An antibody Fv against a PEGA domain-containing protein from Nitrosomonas

The starting design was an antibody Fv that sat over the N-terminal segment and neighbouring strands of a PEGA domain-containing protein from Nitrosomonas. However plausible, the structures and binding effects described here were all computed, not measured.

Target sequence: MALEFIVVQYPEKREVFIDGQLCGLTDATLYIQTGTHRFHLGEPKNYHPSEIVQTIWNTNPLEPAVIVFEKEVST

Starting Fv, numbered sequentially along each chain: VH: QVQLQQSGPRLVRPSQTLSLTCAISGDSVSSDGISWNWIRQSPSRGLEWLGYTLYYERWFNDYAVSVKSRITVNPDTSRNQFTLQLNSVTPEDTALYYCAREENQEGFDYWGQGTLVTVSS VL: QSALTQPASVSGSPGQSITISCTGTSSDIGLMDIVSWYQQHPDKAPKVLLYYVTKRPSGVSSRFSGSKSGNTASLTISGLQAEDQADYHCSSLTDNGYLVFGGGTKLTVL

The heavy chain surrounded target Met1 with Ser35, Trp49, Tyr52, Glu102 and Gln105, assisted by light-chain Leu93. Heavy-chain Tyr56, Glu57, Arg58 and Phe60, in CDR-H2, covered a largely hydrophobic patch of target Leu3, Phe5 and Tyr31. Light-chain Met32 and Ile34 rested against target Trp57, and the backbone of light-chain Asp95 paired with that of target Thr36.

The verdict on heavy-chain Q105N was improved predicted binding. In CDR-H3, Gln105 had lain against target Met1 and Ala2 and hydrogen-bonded to Thr34. Asparagine kept the Thr34 bond and the Met1 packing while adding hydrogen bonds to the backbone of Met1 and Ala2, and heavy-chain Leu54 came against Ala2. One methylene shorter, it probably held its amide in better register with the exposed backbone. This mutant became the parent, the design on which further mutations were made and judged.

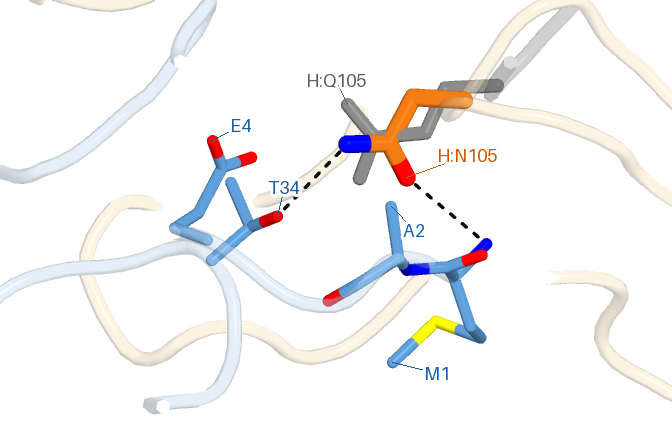
Heavy-chain Q105N is shown with the old side chain in gray, the new one in orange, and target Met1, Ala2, Glu4 and Thr34 in blue. Only one of the repeated predictions is pictured each time, with dashes for its possible hydrogen bonds; only those that persist from model to model count as bonds in the text.

Introduced together, heavy-chain N37D and Y52V and light-chain D33G and D95S gave a predicted affinity far below the parent's. Heavy-chain Tyr52 had packed against target Met1 and hydrogen-bonded to Gln33, whereas heavy-chain Asn37 only grazed Met1. Light-chain Asp33 had touched target Trp57, and light-chain Asp95 had bonded to Thr36. The mutant could not be placed reliably on the target. Smaller side chains may have removed useful packing, but no single mutation could be blamed.

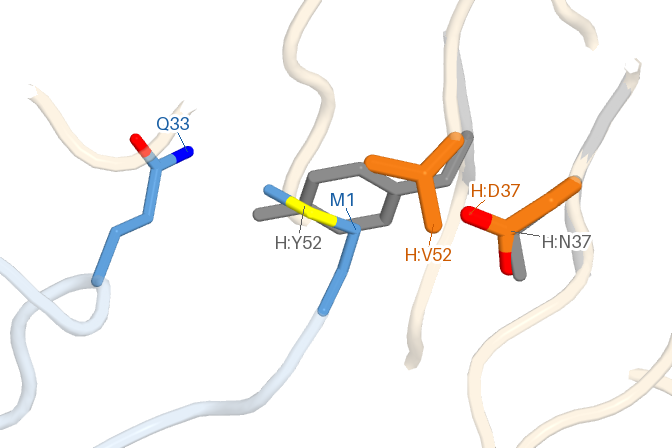
Heavy-chain Y52V and N37D are laid onto the parent's pose, beside target Met1 and Gln33.

Under heavy-chain G33L, Y52D and E102K with light-chain L93T, the interface was predicted to become stronger. Heavy-chain Leu33 reached from CDR-H1 to target Leu3 and Phe5, where glycine had made no lasting contact. Heavy-chain Asp52 still packed against target Met1 but exchanged the tyrosine's hydrogen bond to Gln33 for one to the Met1 backbone. Heavy-chain Lys102 lost the glutamate's bond to that backbone, and light-chain Thr93 gave up the leucine's packing on Met1 and Thr34.

Target Met1 also left heavy-chain Ser35 and Trp49 for heavy-chain Phe60 and Asp62, the latter now bonding to target Gln33. Both the added hydrophobic cover and the reseated terminus may have helped, although this mutant could not separate them. All four mutations passed into the new parent.

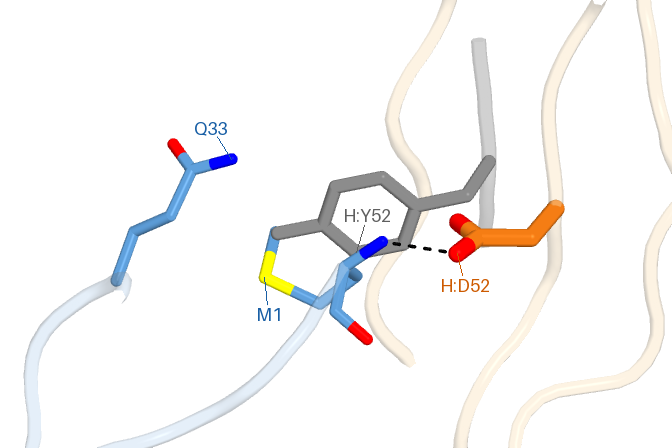
Heavy-chain Y52D is shown with target Met1 and Gln33.

With heavy-chain L54Y in place, the target was predicted to be engaged less well than by the parent. Leu54, in CDR-H2, had packed against target Met1 and Leu3, but tyrosine only skimmed these residues and Ala2. Heavy-chain Asp52 and Phe60 lost their packing on Met1, as did heavy-chain Glu57 on target Tyr31. The broad, rigid ring apparently fitted poorly in a space that suited a branched aliphatic group.

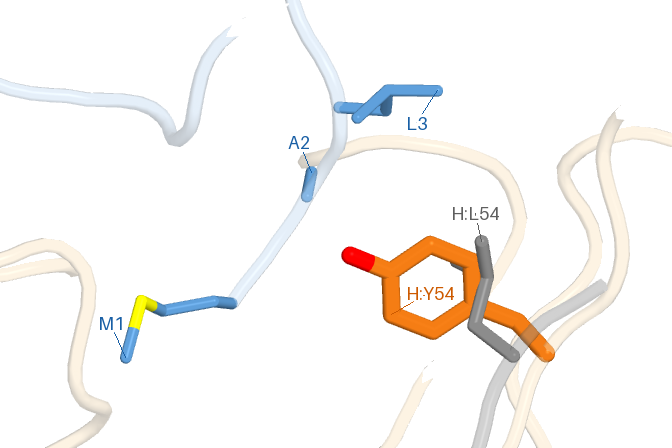
Heavy-chain L54Y is shown with target Met1, Ala2 and Leu3.

For heavy-chain L33F combined with light-chain M32L, D95S and G97V, the computed verdict was greatly reduced binding. Heavy-chain Leu33 had covered target Leu3 and Phe5, and light-chain Met32 had stretched across target Thr34, Gly35, Thr55 and Trp57. Light-chain Asp95 and Gly97 had used their backbones to bond along the target from Gln33 to Thr36. No dependable pose emerged, so the cause remained open, though branched side chains may have been awkward replacements for flexible methionine and glycine.

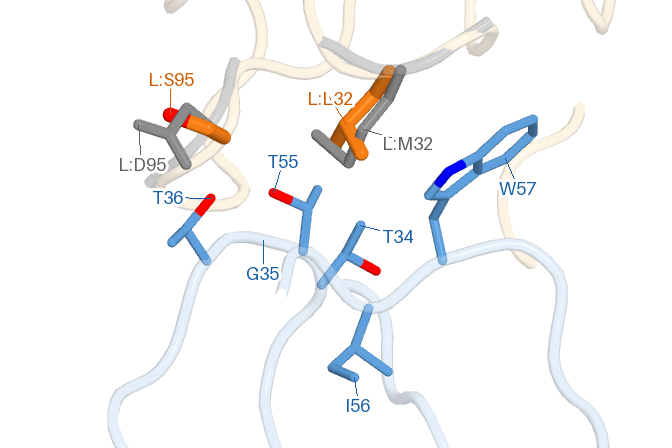
Light-chain M32L and D95S are laid onto the parent's pose, with target Thr34 to Thr36 and Thr55 to Trp57.

Introduced alone, heavy-chain L33Y left the predicted affinity about the same. Tyrosine kept the leucine's contact with target Phe5 but not with Leu3. Heavy-chain Phe60 also came away from Leu3, and light-chain Gly97 lost its backbone bond to target Thr34. An aromatic ring against Phe5 may have offset these losses, but it brought no advantage, and leucine was retained.

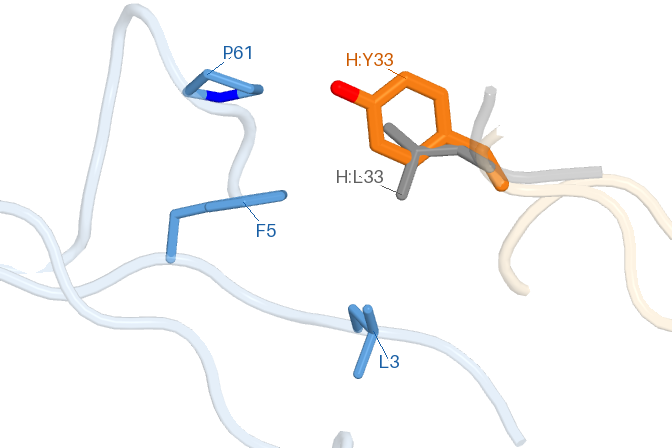
Heavy-chain L33Y is shown with target Leu3, Phe5 and Pro61.

Under heavy-chain L54F, the modelled interface became weaker. Phenylalanine preserved the leucine's packing on target Leu3 but lost Met1. Heavy-chain Asp52 and Phe60 again ceased to pack on Met1, and heavy-chain Asp62 lost its bond to target Gln33, while light-chain Tyr98 picked up a Met1 contact. Since phenylalanine and tyrosine both fared worse than leucine, the likely difficulty was the ring itself rather than the hydroxyl.

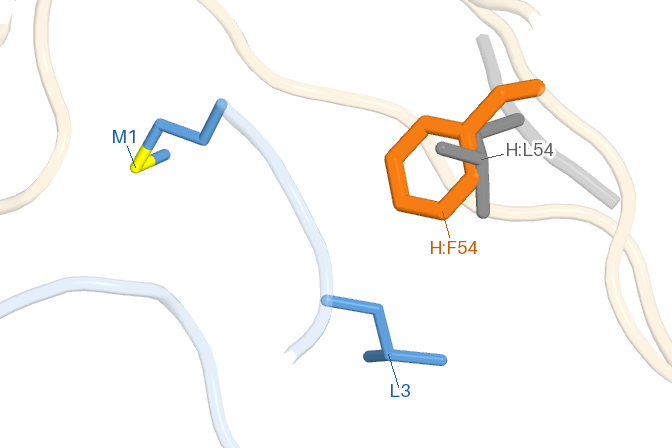
Heavy-chain L54F is shown with target Met1 and Leu3.

With heavy-chain S35A in place, the target was expected to be engaged about as well as by the parent. Ser35, in CDR-H1, had bonded to target Met1 in the starting design, but in this parent it merely brushed that residue, and alanine did likewise. The hydroxyl seemed to have little left to do at the interface. The parent kept its serine.

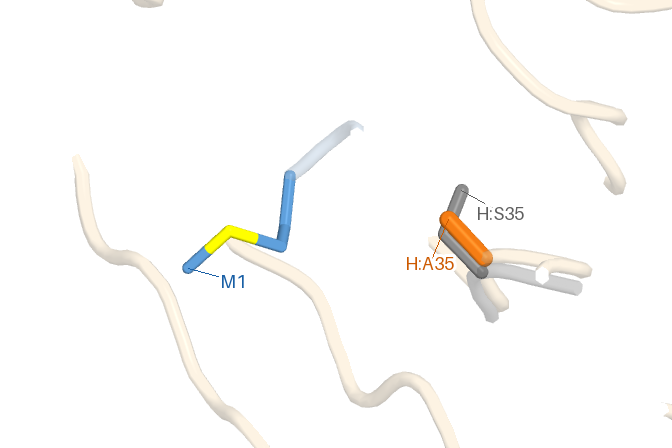
Heavy-chain S35A is shown with target Met1.

The verdict on light-chain G97P was essentially unchanged predicted binding. The backbone of Gly97, in CDR-L3, had hydrogen-bonded to target Gln33 and Thr34. Proline, which has no amide hydrogen to donate, made no persistent contact, and the backbone pairing of light-chain Asp95 with target Thr36 disappeared too. The contacts did not explain why this cost so little, and the mutation was not adopted.

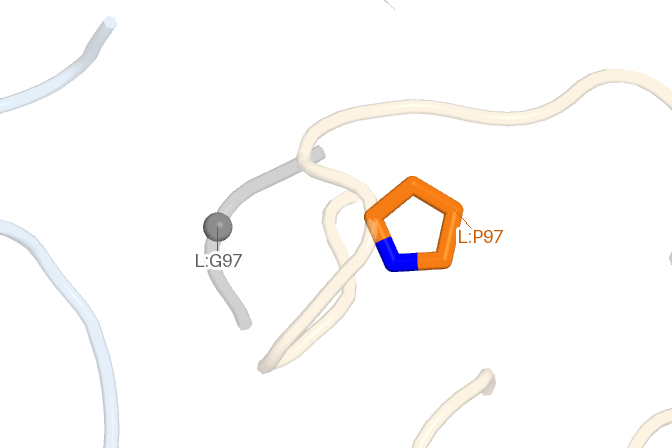
Light-chain G97P is shown with the parent laid onto the mutant's pose.

Introduced as a set, heavy-chain S35R, Y56F and N105R and light-chain I34Y severely compromised the predicted affinity. Heavy-chain Arg105 abandoned the asparagine's bonds to target Glu4 and Thr34 and reached Asn58 and Thr59. Light-chain Tyr34 kept the isoleucine's contact with target Trp57 and added Glu4, Thr34 and Asn58. Heavy-chain Phe56 held target Phe5 and Tyr31 but traded Leu3 for Pro61.

Heavy-chain Arg35 bonded to and packed against target Met1, while heavy-chain Asp52 lost Met1 and heavy-chain Leu33 lost Leu3. The larger side chains probably shifted the target in its site, and the new hydrogen bonds appeared to be poor substitutes for the original fit.

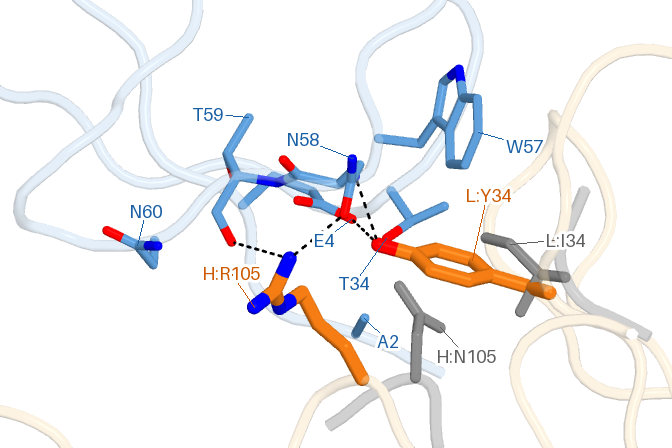
Heavy-chain N105R and light-chain I34Y are shown with target Ala2, Glu4, Thr34 and Trp57 to Asn60.

Under light-chain N96K, the computed interface became stronger. Asparagine and lysine alike made only glancing contact from CDR-L3 with target Gln33 and Thr34, and neighbouring light-chain Gly97 lost its backbone bond to Thr34. Direct contacts therefore did not account for the gain. One possibility was longer-range attraction between lysine and a target with a net negative charge. This mutant became the parent.

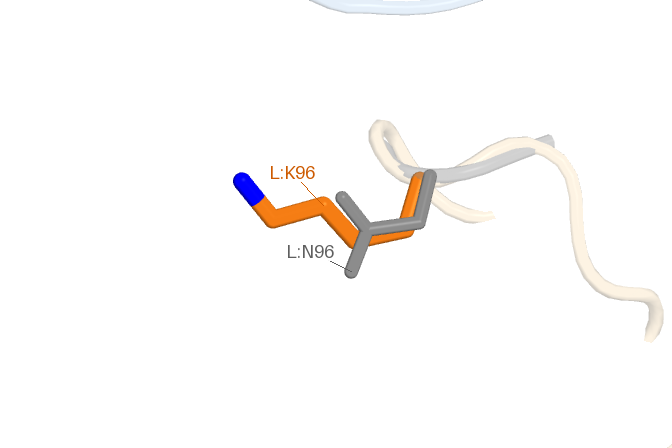
Light-chain N96K is shown, with no target residue near enough to be drawn.

With heavy-chain E57Y in place, predicted engagement of the target roughly matched the parent's. Glu57 had both hydrogen-bonded to and packed against target Tyr31, whereas the new tyrosine scarcely reached it. That bond may have contributed little, as is common where water can satisfy both partners. Glutamate stayed in the parent.

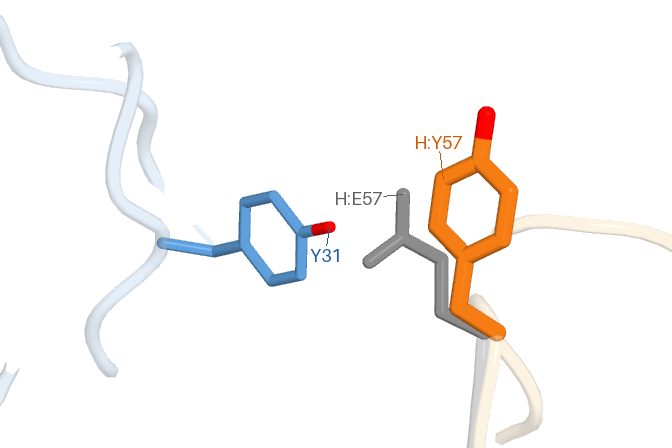
Heavy-chain E57Y is shown with target Tyr31.

The verdict on heavy-chain Y56D and F60V with light-chain D95F and G97R was a steep fall in predicted binding. Between them, heavy-chain Tyr56 and Phe60 had covered target Met1, Leu3, Phe5 and Tyr31, while light-chain Asp95 and Gly97 had bonded to target Thr36 and Gln33, respectively. The mutant gave no trustworthy model of the complex. Replacing the rings with a charge and a smaller group plausibly stripped the hydrophobic patch, and added bulk may have crowded CDR-L3, but these effects could not be told apart.

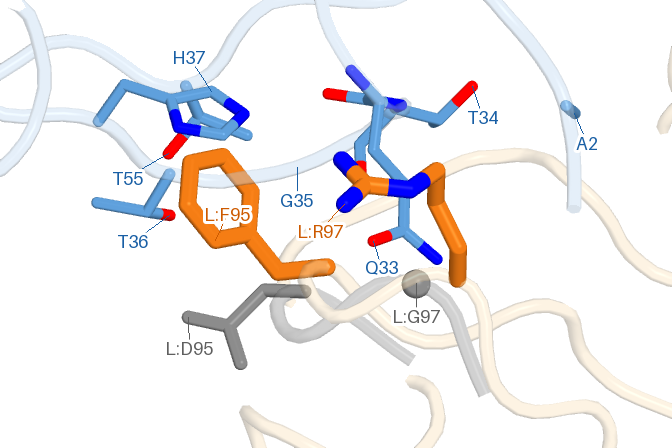
Light-chain D95F and G97R are laid onto the parent's pose, with target Ala2, Gln33 to His37 and Thr55.

Introduced into the parent, heavy-chain N104M and light-chain L31W, K96Q and G97L gave a much poorer predicted affinity. Heavy-chain Asn104 had packed on target Ala2 and bonded to the Leu3 backbone; methionine, lacking the amide, lay against Phe5 and Asn60 instead. In the light chain, Trp31 remained as peripheral as the leucine before it, Gln96 made no stable contact, and Leu97 replaced the glycine's hydrogen bond with packing on target Gln33 and Thr34.

Heavy-chain Leu33 gained target Pro61, but heavy-chain Asp52 lost its packing on Met1, and heavy-chain Leu54 and Phe60 lost Leu3. Taken together, the mutations seemed to add outlying contacts at the expense of central ones.

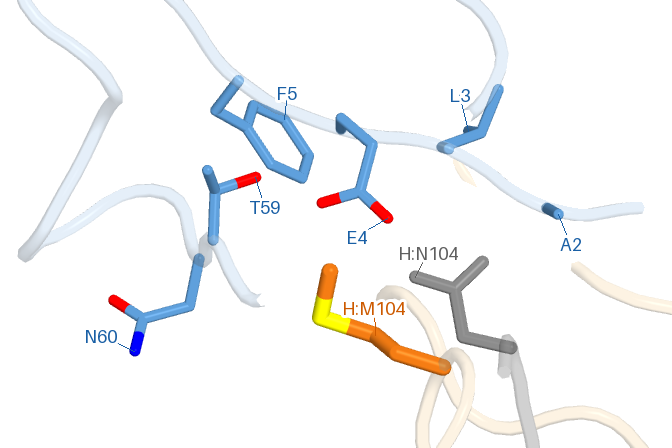
Heavy-chain N104M is shown with target Ala2 to Phe5, Thr59 and Asn60.

Under heavy-chain D52Y, which restored the starting residue, the interface was predicted to become far weaker. Tyrosine packed on target Met1 but lacked the aspartate's hydrogen bond to its backbone. Met1 returned to heavy-chain Trp49 and left heavy-chain Leu54, Phe60 and Asp62, while heavy-chain Leu33 and Tyr56 picked up target Pro61. This reversal isolated Asp52 as important in this parent. Its compact carboxylate probably left room for the methionine side chain and complemented the positive charge of a free N-terminus.

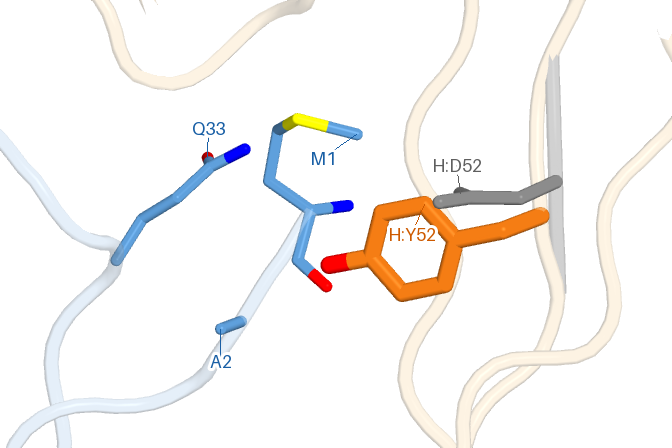
Heavy-chain D52Y is shown with target Met1, Ala2 and Gln33.

With light-chain M32F in place, modelled engagement of the target was far worse than with the parent. Phenylalanine at this CDR-L1 position kept target Gly35, Thr55 and Trp57 but lost Thr34. Light-chain Gly97 regained its backbone bond to Thr34, yet heavy-chain Asn105 lost its packing there, and heavy-chain Asn104 let go of target Ala2 and Leu3. A rigid ring presumably could not follow the surface as methionine had, and the disturbance appeared to spread to CDR-H3.

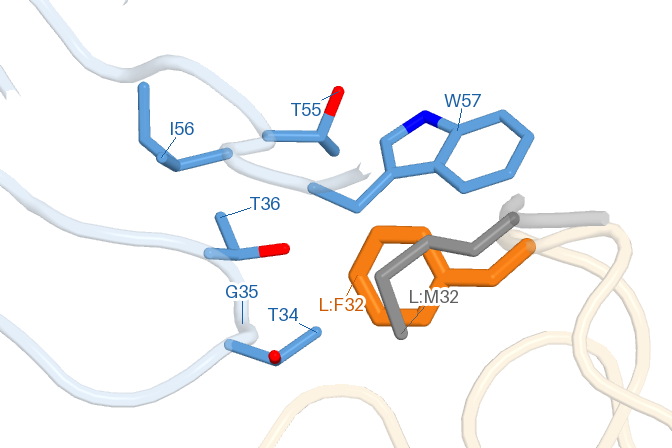
Light-chain M32F is shown with target Thr34 to Thr36 and Thr55 to Trp57.

The verdict on light-chain D33M was sharply reduced predicted binding. Aspartate and methionine both packed against target Trp57, so the contacts offered no explanation. The carboxylate may have supported the shape of CDR-L1 or the local balance of charge.

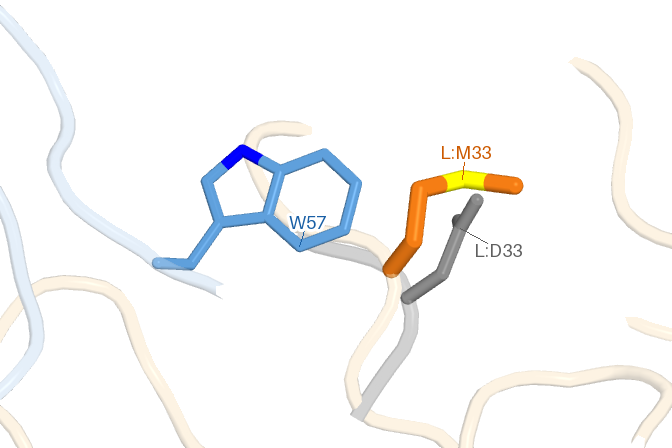
Light-chain D33M is shown with target Trp57.

The best design overall carried heavy-chain G33L, Y52D, E102K and Q105N with light-chain L93T and N96K, and was predicted to bind far better than the starting Fv.

Final sequence: VH: QVQLQQSGPRLVRPSQTLSLTCAISGDSVSSDLISWNWIRQSPSRGLEWLGDTLYYERWFNDYAVSVKSRITVNPDTSRNQFTLQLNSVTPEDTALYYCARKENNEGFDYWGQGTLVTVSS VL: QSALTQPASVSGSPGQSITISCTGTSSDIGLMDIVSWYQQHPDKAPKVLLYYVTKRPSGVSSRFSGSKSGNTASLTISGLQAEDQADYHCSSTTDKGYLVFGGGTKLTVL

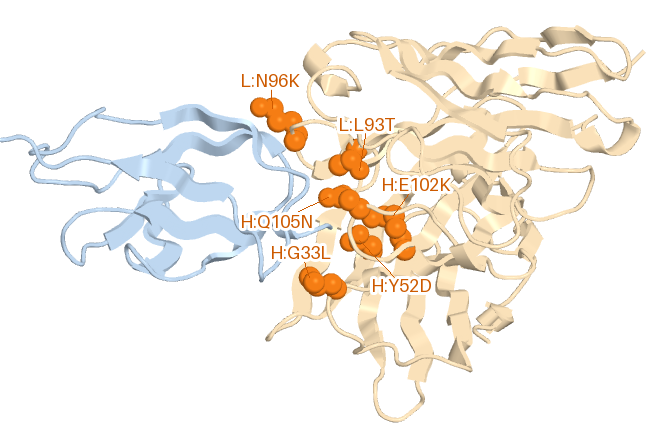
The whole final complex is shown with the target in pale blue, the Fv in pale orange, and side chains that differ from the start as orange spheres.

The predictions favored a binder that held the target's N-terminal segment with short polar side chains set among hydrophobic ones. In the heavy chain, this meant Asp52 at the backbone of target Met1, Asn104 at the backbone of Leu3, Asn105 bridging Glu4 and Thr34, and aliphatic Leu54 against Met1 and Leu3. Heavy-chain Tyr56 and Phe60, with leucine or tyrosine at position 33, covered the target patch of Leu3, Phe5 and Tyr31. In the light chain, the predictions favored flexible Met32 and acidic Asp33 beside target Trp57, and lysine at position 96, with Asp95 bonding to target Thr36. The case for heavy-chain Tyr56, Phe60 and Asn104 and light-chain Asp95 rested only on contacts and combined mutations.

Heavy-chain S35A and E57Y and light-chain G97P were tolerated without predicted benefit. The changes to avoid were tyrosine at heavy-chain 52, aromatic rings at heavy-chain 54, phenylalanine at light-chain 32, methionine at light-chain 33, and sets of bulky substitutions that won new contacts while loosening the modelled hold on target Met1 and Leu3.